The surface that the binder covered was a patch of β-strands and an adjoining loop on a Hedgehog/Intein (Hint) domain-containing protein from Rubellimicrobium. It offered two tryptophans and several smaller nonpolar side chains, bordered by charged residues. The binder was a helical miniprotein of 93 residues.

Target sequence: MRHETGFRVEAVSLTRLAGMATGTRILTGSGSRSVESLKRGEWVVTREGRVPVIAVEARSARVAPVRVVAEALGLGMPAEDLLVGPATRLWLPRQSRPIEAFRLVDGVYVTEERPRGMTLWTLVVWGTRAVRAEGVEVCV

Starting binder sequence: NEKEEAKKLLNLMKEYYEEDMSEEEKERRGGLGAYFSKDGKVLDAEDMLSFPKEVRLEMAKSFKKWVKKDLKNEKKKKEILKELEELIKEMEQ

Every structure and effect described here was computed, and none was confirmed by experiment. Each round mutated the reference, meaning the best design up to that point, and compared the variant with it.

## Round 1: D47E, S50Y and M59L

In the starting binder, the backbone of D47 and the neighboring S50, both in helix 4, hydrogen-bonded to target R40. M59, in helix 5, lay against target P52 and W126 and made a backbone hydrogen bond to the latter. The binder bearing D47E, S50Y and M59L was predicted to stick to the target far worse than the reference.

The variant could not be placed reliably on the target. A bulky tyrosine might have crowded target R40, or a branched leucine might have fitted less well than methionine, but the three effects could not be separated.

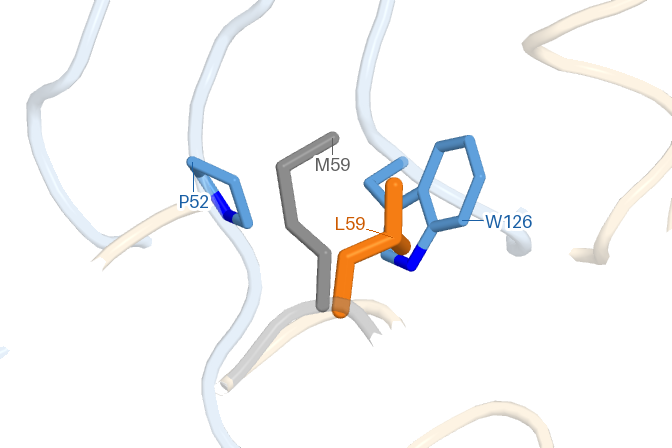
M59L near target P52 and W126, with the variant laid onto the earlier pose; in the close-ups, the old side chain is gray, the new one orange and target residues blue. These views use one predicted model apiece and draw its polar contacts as dashes; only those that persist from model to model count as bonds in the text.

## Round 2: F51A

Binder F51, in the loop after helix 4, rested its ring against target R40, G41 and I54. For the F51A variant, predicted affinity fell steeply.

No dependable binding arrangement emerged. Glycine has no side chain, so target G41 leaves room for a ring to settle close to the backbone. Alanine was probably too small to cover that space.

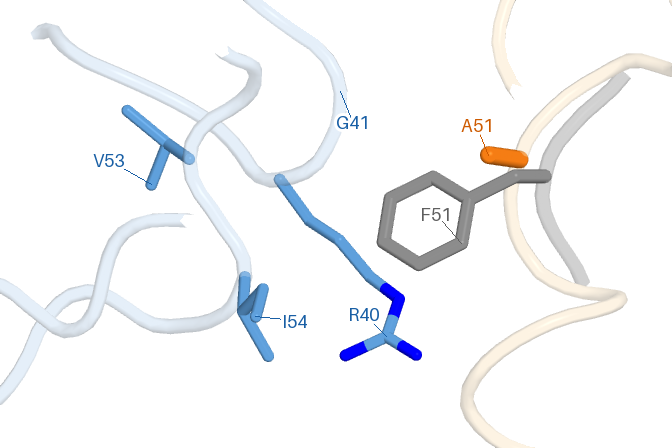
F51A, laid onto the earlier pose, with target R40, G41, V53 and I54.

## Round 3: L9D

L9, in the binder's first helix, leaned on target W126. With L9D, the binder was expected to grip the target worse.

The aspartate only grazed the tryptophan, and a salt bridge between binder E27 and target R97 disappeared. A short, charged side chain prefers water and was likely a poor partner for the tryptophan's nonpolar face.

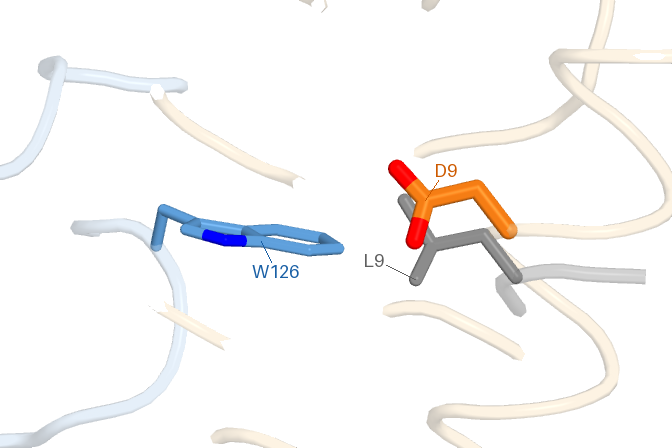
L9D beside target W126.

## Round 4: E58Y

Binder E58, in helix 5, lay against target W43. With E58Y, the modelled hold of the binder on the target tightened, and this variant became the reference.

The tyrosine reached target W43, P52 and W126, and the binder shifted. Its Y35 gained contact with target A55 and a hydrogen bond to target E57, while its S62 met target W126. In exchange, binder E27 lost its salt bridge, and binder M59 lost both its contact with target P52 and its backbone hydrogen bond. Aromatic rings pair well with proline and tryptophan, so the gain plausibly came from covering a patch that glutamate had only partly reached.

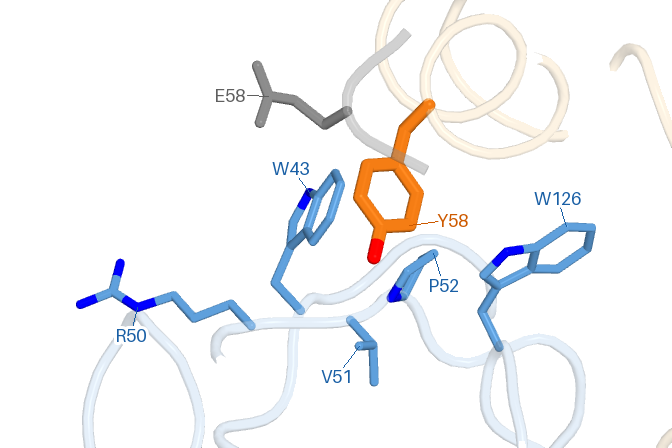
E58Y with target W43, R50, V51, P52 and W126.

## Round 5: M13H

Binder M13, in helix 1, was another neighbor of target W126. Introduced into the binder, M13H compromised the predicted affinity.

Histidine still touched the tryptophan, but the binder moved. Its Y58 left target P52 and hydrogen-bonded to the backbone of target R50. Its Y35 traded target A55 and E57 for its earlier partners, W126 and G127. A rigid, polar ring may have fitted less easily than flexible methionine, disturbing contacts well beyond the mutated site.

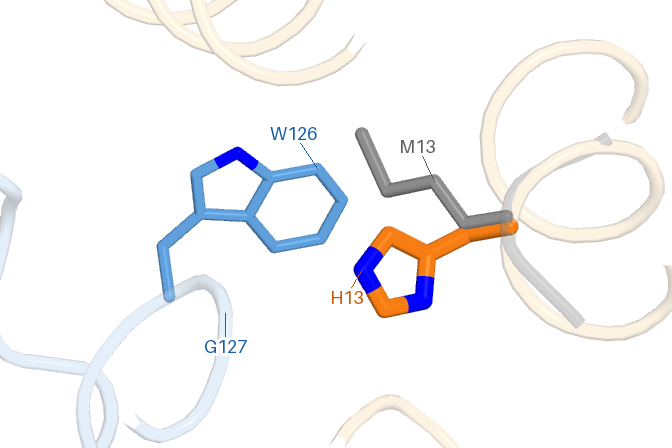
M13H with target W126 and G127, the old binder laid onto the new pose.

## Round 6: D47T

In the reference, binder D47 now lay against target R40 and formed a salt bridge with it. The binder bearing D47T was predicted to stick about as well as the reference, and the mutation was not kept.

Threonine preserved the contact without the charge, while binder Y35 slipped away from target A55. The salt bridge apparently contributed little, as often happens where water competes for both charges.

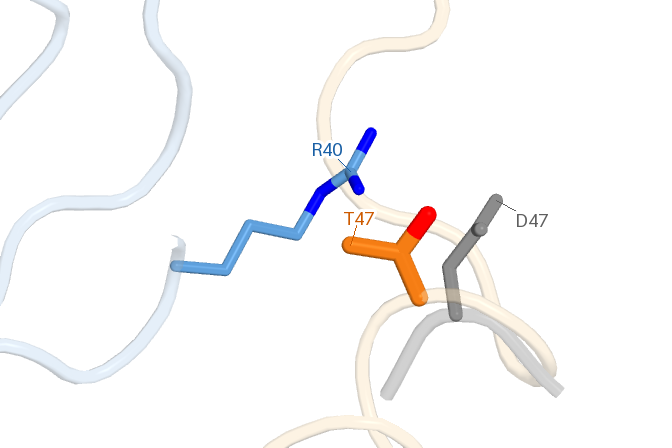
D47T beside target R40.

## Round 7: M59Y

Binder M59, next to the new tyrosine, still touched target W126. For the M59Y variant, computed affinity dropped far below that of the reference.

The variant's position on the target was too uncertain to read contacts from. Tyrosine had suited position 58, but here its wide, rigid ring may have been unable to fit where a slender methionine could bend.

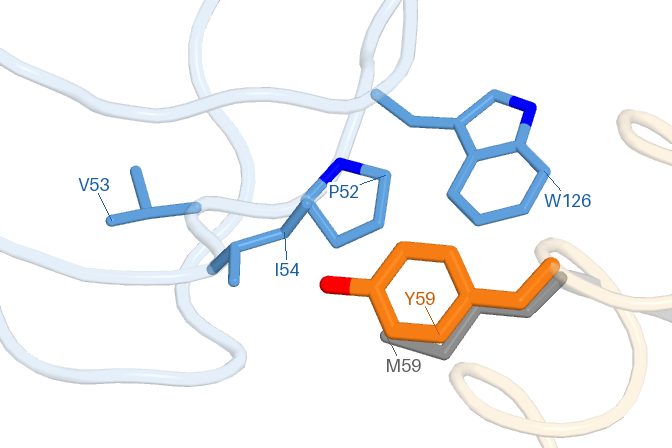
M59Y with target P52, V53, I54 and W126.

## Round 8: Y58R

Binder Y58 spanned target W43, P52 and W126. With Y58R, the binder was predicted to grip the target far worse.

Arginine merely brushed target W43 and R50. The binder shifted, its L9 and M59 recovering their starting contacts and its S62 leaving target W126. Although arginine can stack on tryptophan, it did not replace the ring's broad coverage here, and the like charge of target R50 may have added a penalty.

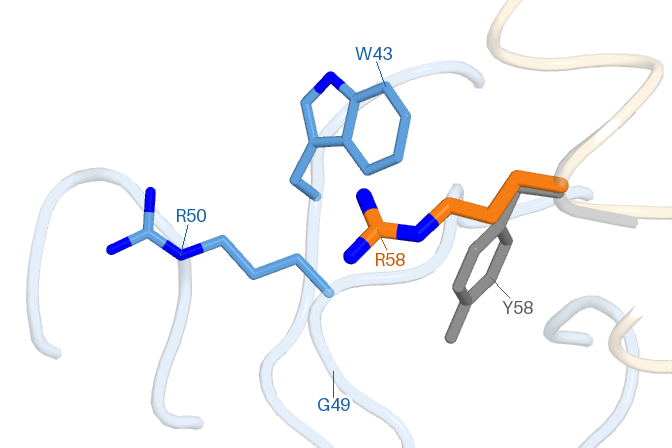
Y58R with target W43, G49 and R50, the old binder laid onto the new pose.

## Round 9: R29T

Binder R29, in helix 2, had formed a salt bridge with target E48 at the start, but in the reference it only skimmed target T128. With R29T, the predicted hold on the target loosened sharply.

No convincing complex was obtained, which so faint a contact did not explain. Threonine branches close to the backbone and tends to disfavor helices, so the damage may have been within the binder.

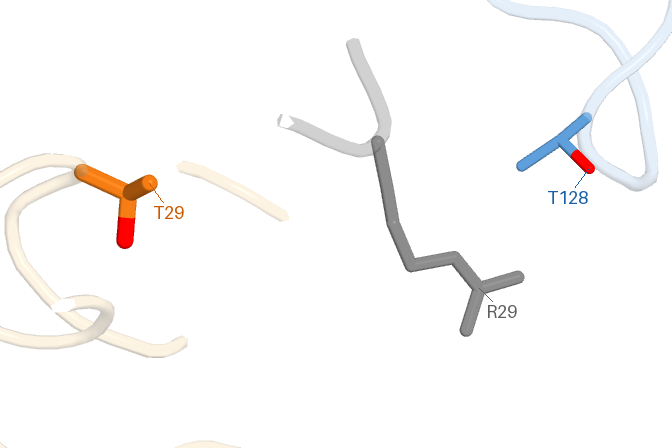
R29T, laid onto the earlier pose, near target T128.

## Round 10: L32Q, L43F and Y58Q

Binder L32, in helix 3, sat against target W126, and the binder's loop residue L43 lightly touched target R40 and I54. Binder Y58 covered target W43, P52 and W126. Introduced together, L32Q, L43F and Y58Q severely compromised the predicted affinity.

Binder F43 settled against target I54, but Q32 made no lasting contact and Q58 kept only target W43. As the binder shifted, its Y35 lost target A55 and E57, and its S62 lost a hydrogen bond to target W126. Other binder residues, L9 and M48, moved onto that tryptophan. Replacing two of its partners with polar glutamines was a plausible cause, though no single mutation could be blamed.

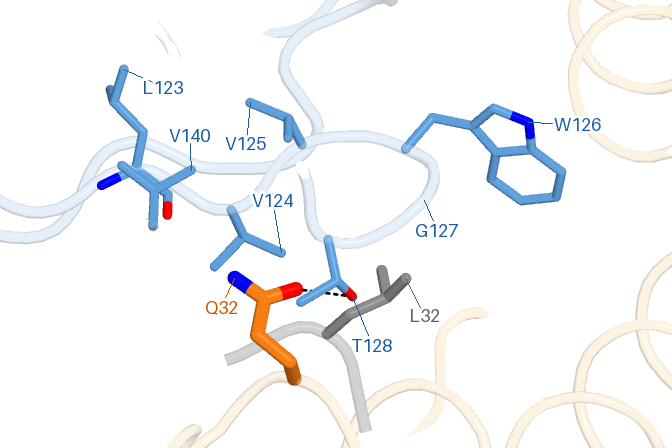
L32Q with the target's L123 to T128 stretch and V140.

## Round 11: F51S

Binder F51 still covered target R40, G41 and I54. The binder bearing F51S was expected to stick far worse than the reference.

As with alanine, the variant found no clear seat on the target. Two small replacements, one nonpolar and one polar, had given the same result, suggesting that the ring's bulk mattered.

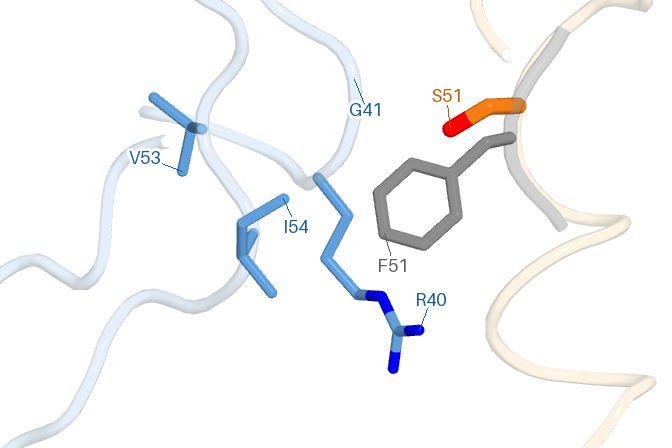
F51S, laid onto the earlier pose, with target R40, G41, V53 and I54.

## Round 12: Y17F, D20E and D44G

Binder Y17 lay in helix 1, and D20 and D44 lay in loops; none touched the target consistently. For the variant with Y17F, D20E and D44G, predicted affinity rose. It became the reference, carrying all three mutations along with E58Y.

The new residues also stayed clear of the target. Elsewhere, binder F36 gained contact with target I54, and binder D47 lost its salt bridge to target R40. The effect was probably indirect, perhaps a small adjustment of the binder's fold, and could not be credited to any one mutation.

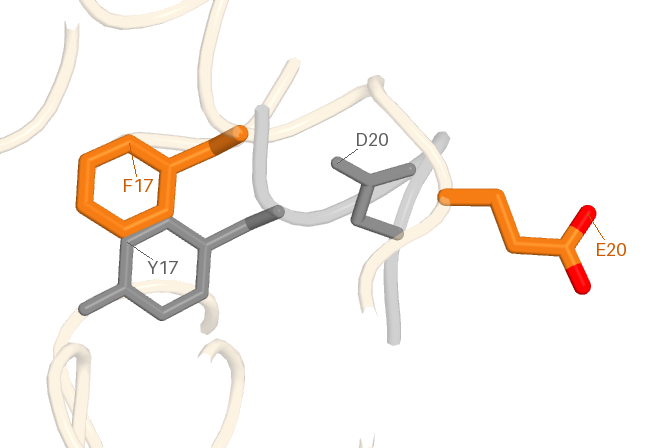
Y17F and D20E, with no target residue close enough to be drawn.

## Round 13: E27R, R28K and S50N

In the binder's helix 2, E27 made a backbone hydrogen bond to target T128, and R28 grazed target G127 and T128. Binder S50 hydrogen-bonded to target R40. With E27R, R28K and S50N, the modelled binder gripped the target far worse.

Binder R27 lost contact, K28 took over the backbone bond to target T128, and N50 only brushed target R40. Binder F36 left target I54 and W126, and binder Y35 lost its bond to target E57. The D47 salt bridge returned and binder M59 reached target I54, but these apparently could not offset the losses. Which mutation mattered most remained unresolved.

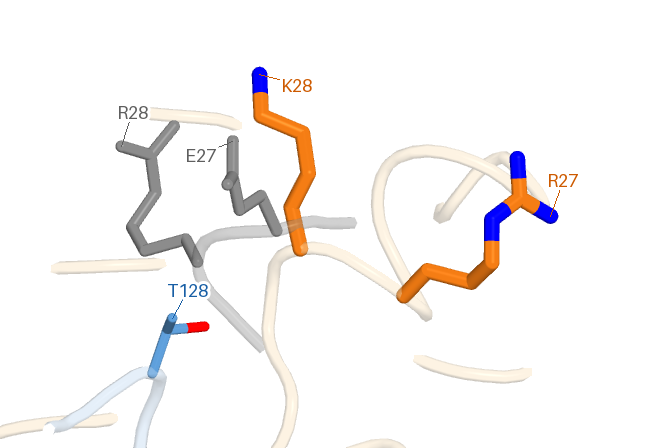
E27R and R28K near target T128, the old binder laid onto the new pose.

## Round 14: R28T, F51D and F63L

Binder R28 skimmed target G127 and T128, binder F51 rested on target R40 and I54, and binder F63, in helix 5, lightly touched target W126. With R28T, F51D and F63L, the computed hold on the target loosened greatly.

The complex could not be modelled with any certainty. Aspartate might in principle have paired with target R40, but it removed the ring at position 51. Judging from F51A and F51S, that loss could have been enough, although the other two mutations may have contributed.

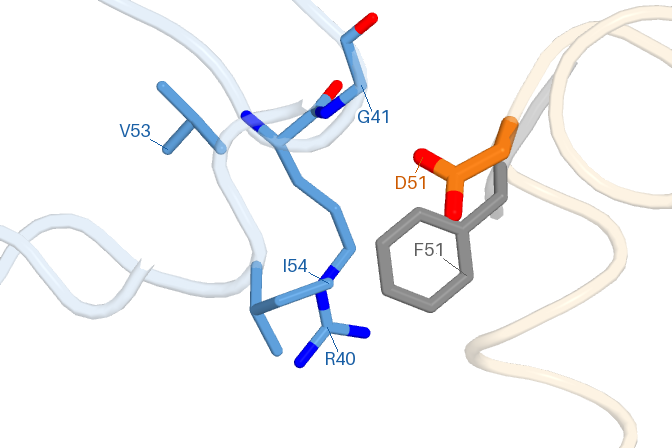
F51D, laid onto the earlier pose, with target R40, G41, V53 and I54.

## Round 15: V42L

Binder V42, in the loop after helix 3, made only glancing contact with target R40. Introduced into the binder, V42L left the predicted affinity about the same, and it was not carried forward.

Leucine touched the arginine just as lightly. At this edge of the interface, an extra carbon seemingly found nothing more to cover.

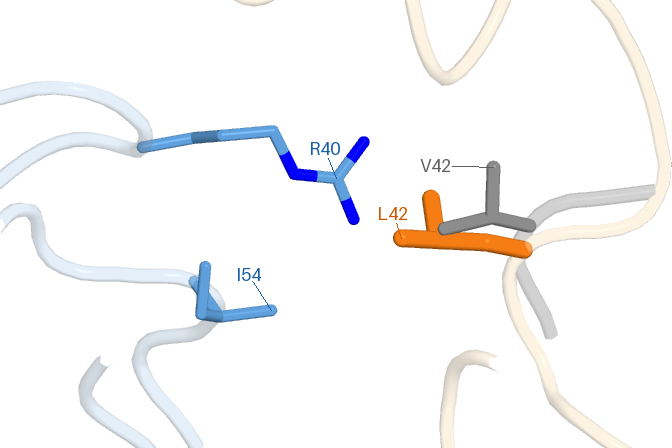
V42L with target R40 and I54.

## Round 16: L32E

Binder L32 remained against target W126. The binder bearing L32E was predicted to stick worse than the reference.

Glutamate, like glutamine earlier, made no lasting contact with the target. Binder Y35 lost target A55 and E57, and binder F36 lost target I54, although the D47 salt bridge reappeared. Leucine probably helped seat helix 3 through a nonpolar contact that a charged side chain could not supply.

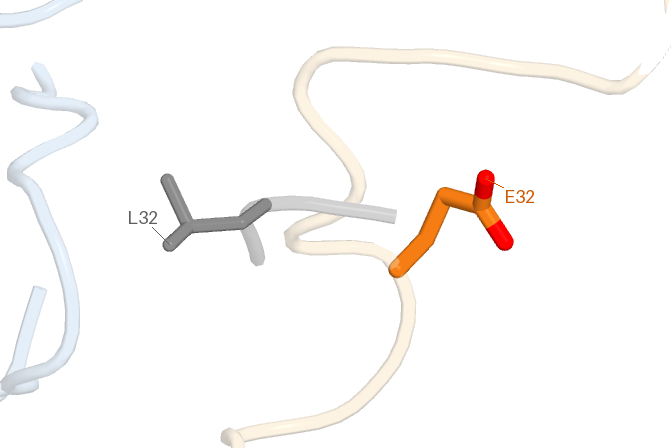
L32E, the old binder laid onto the new pose, with no target residue close enough to be drawn.

## The final design

The best design overall came from round 12 and carried Y17F, D20E, D44G and E58Y. It was predicted to bind far better than the starting binder, with a confidently modelled interface.

Final binder sequence: NEKEEAKKLLNLMKEYFEEEMSEEEKERRGGLGAYFSKDGKVLGAEDMLSFPKEVRLYMAKSFKKWVKKDLKNEKKKKEILKELEELIKEMEQ

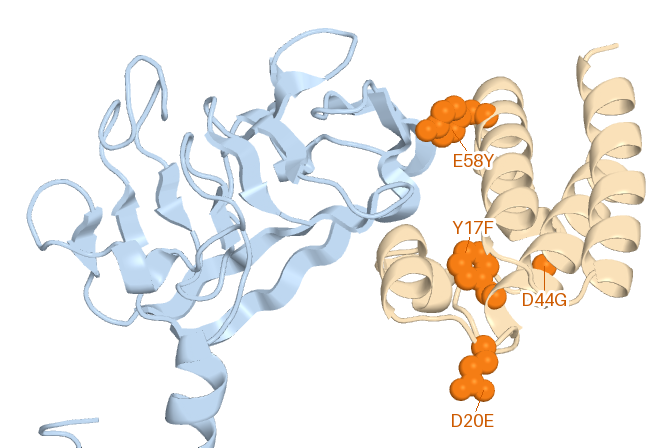
The whole final complex, with the target pale blue, the binder pale orange and the side chains that differ from the start as orange spheres.

## What this target wants from a binder

The predictions favored a largely nonpolar cover for target W126, supplied by binder M13, L32, F36, Y58, M59 and W66, with a hydrogen bond from S62. Two binder rings stood out: tyrosine at 58, spanning target W43, P52 and W126, and phenylalanine at 51, against target R40 and I54. Flexible methionine was preferred over histidine at 13 and tyrosine at 59, and leucine over glutamate at 32.

Binder Y35 and F36 were never mutated, but their contacts with target I54, A55 and E57 were often among those lost in variants predicted to be weaker. By contrast, the charge at binder position 47 appeared dispensable, and position 42 accepted valine or leucine.

The predictions argued against small residues at binder position 51, arginine at 58, and charged or polar replacements for the nonpolar partners of target W126. They also favored keeping binder R29 over threonine despite its faint contact, a reminder that residues with little direct part in the interface could still influence the predicted binding.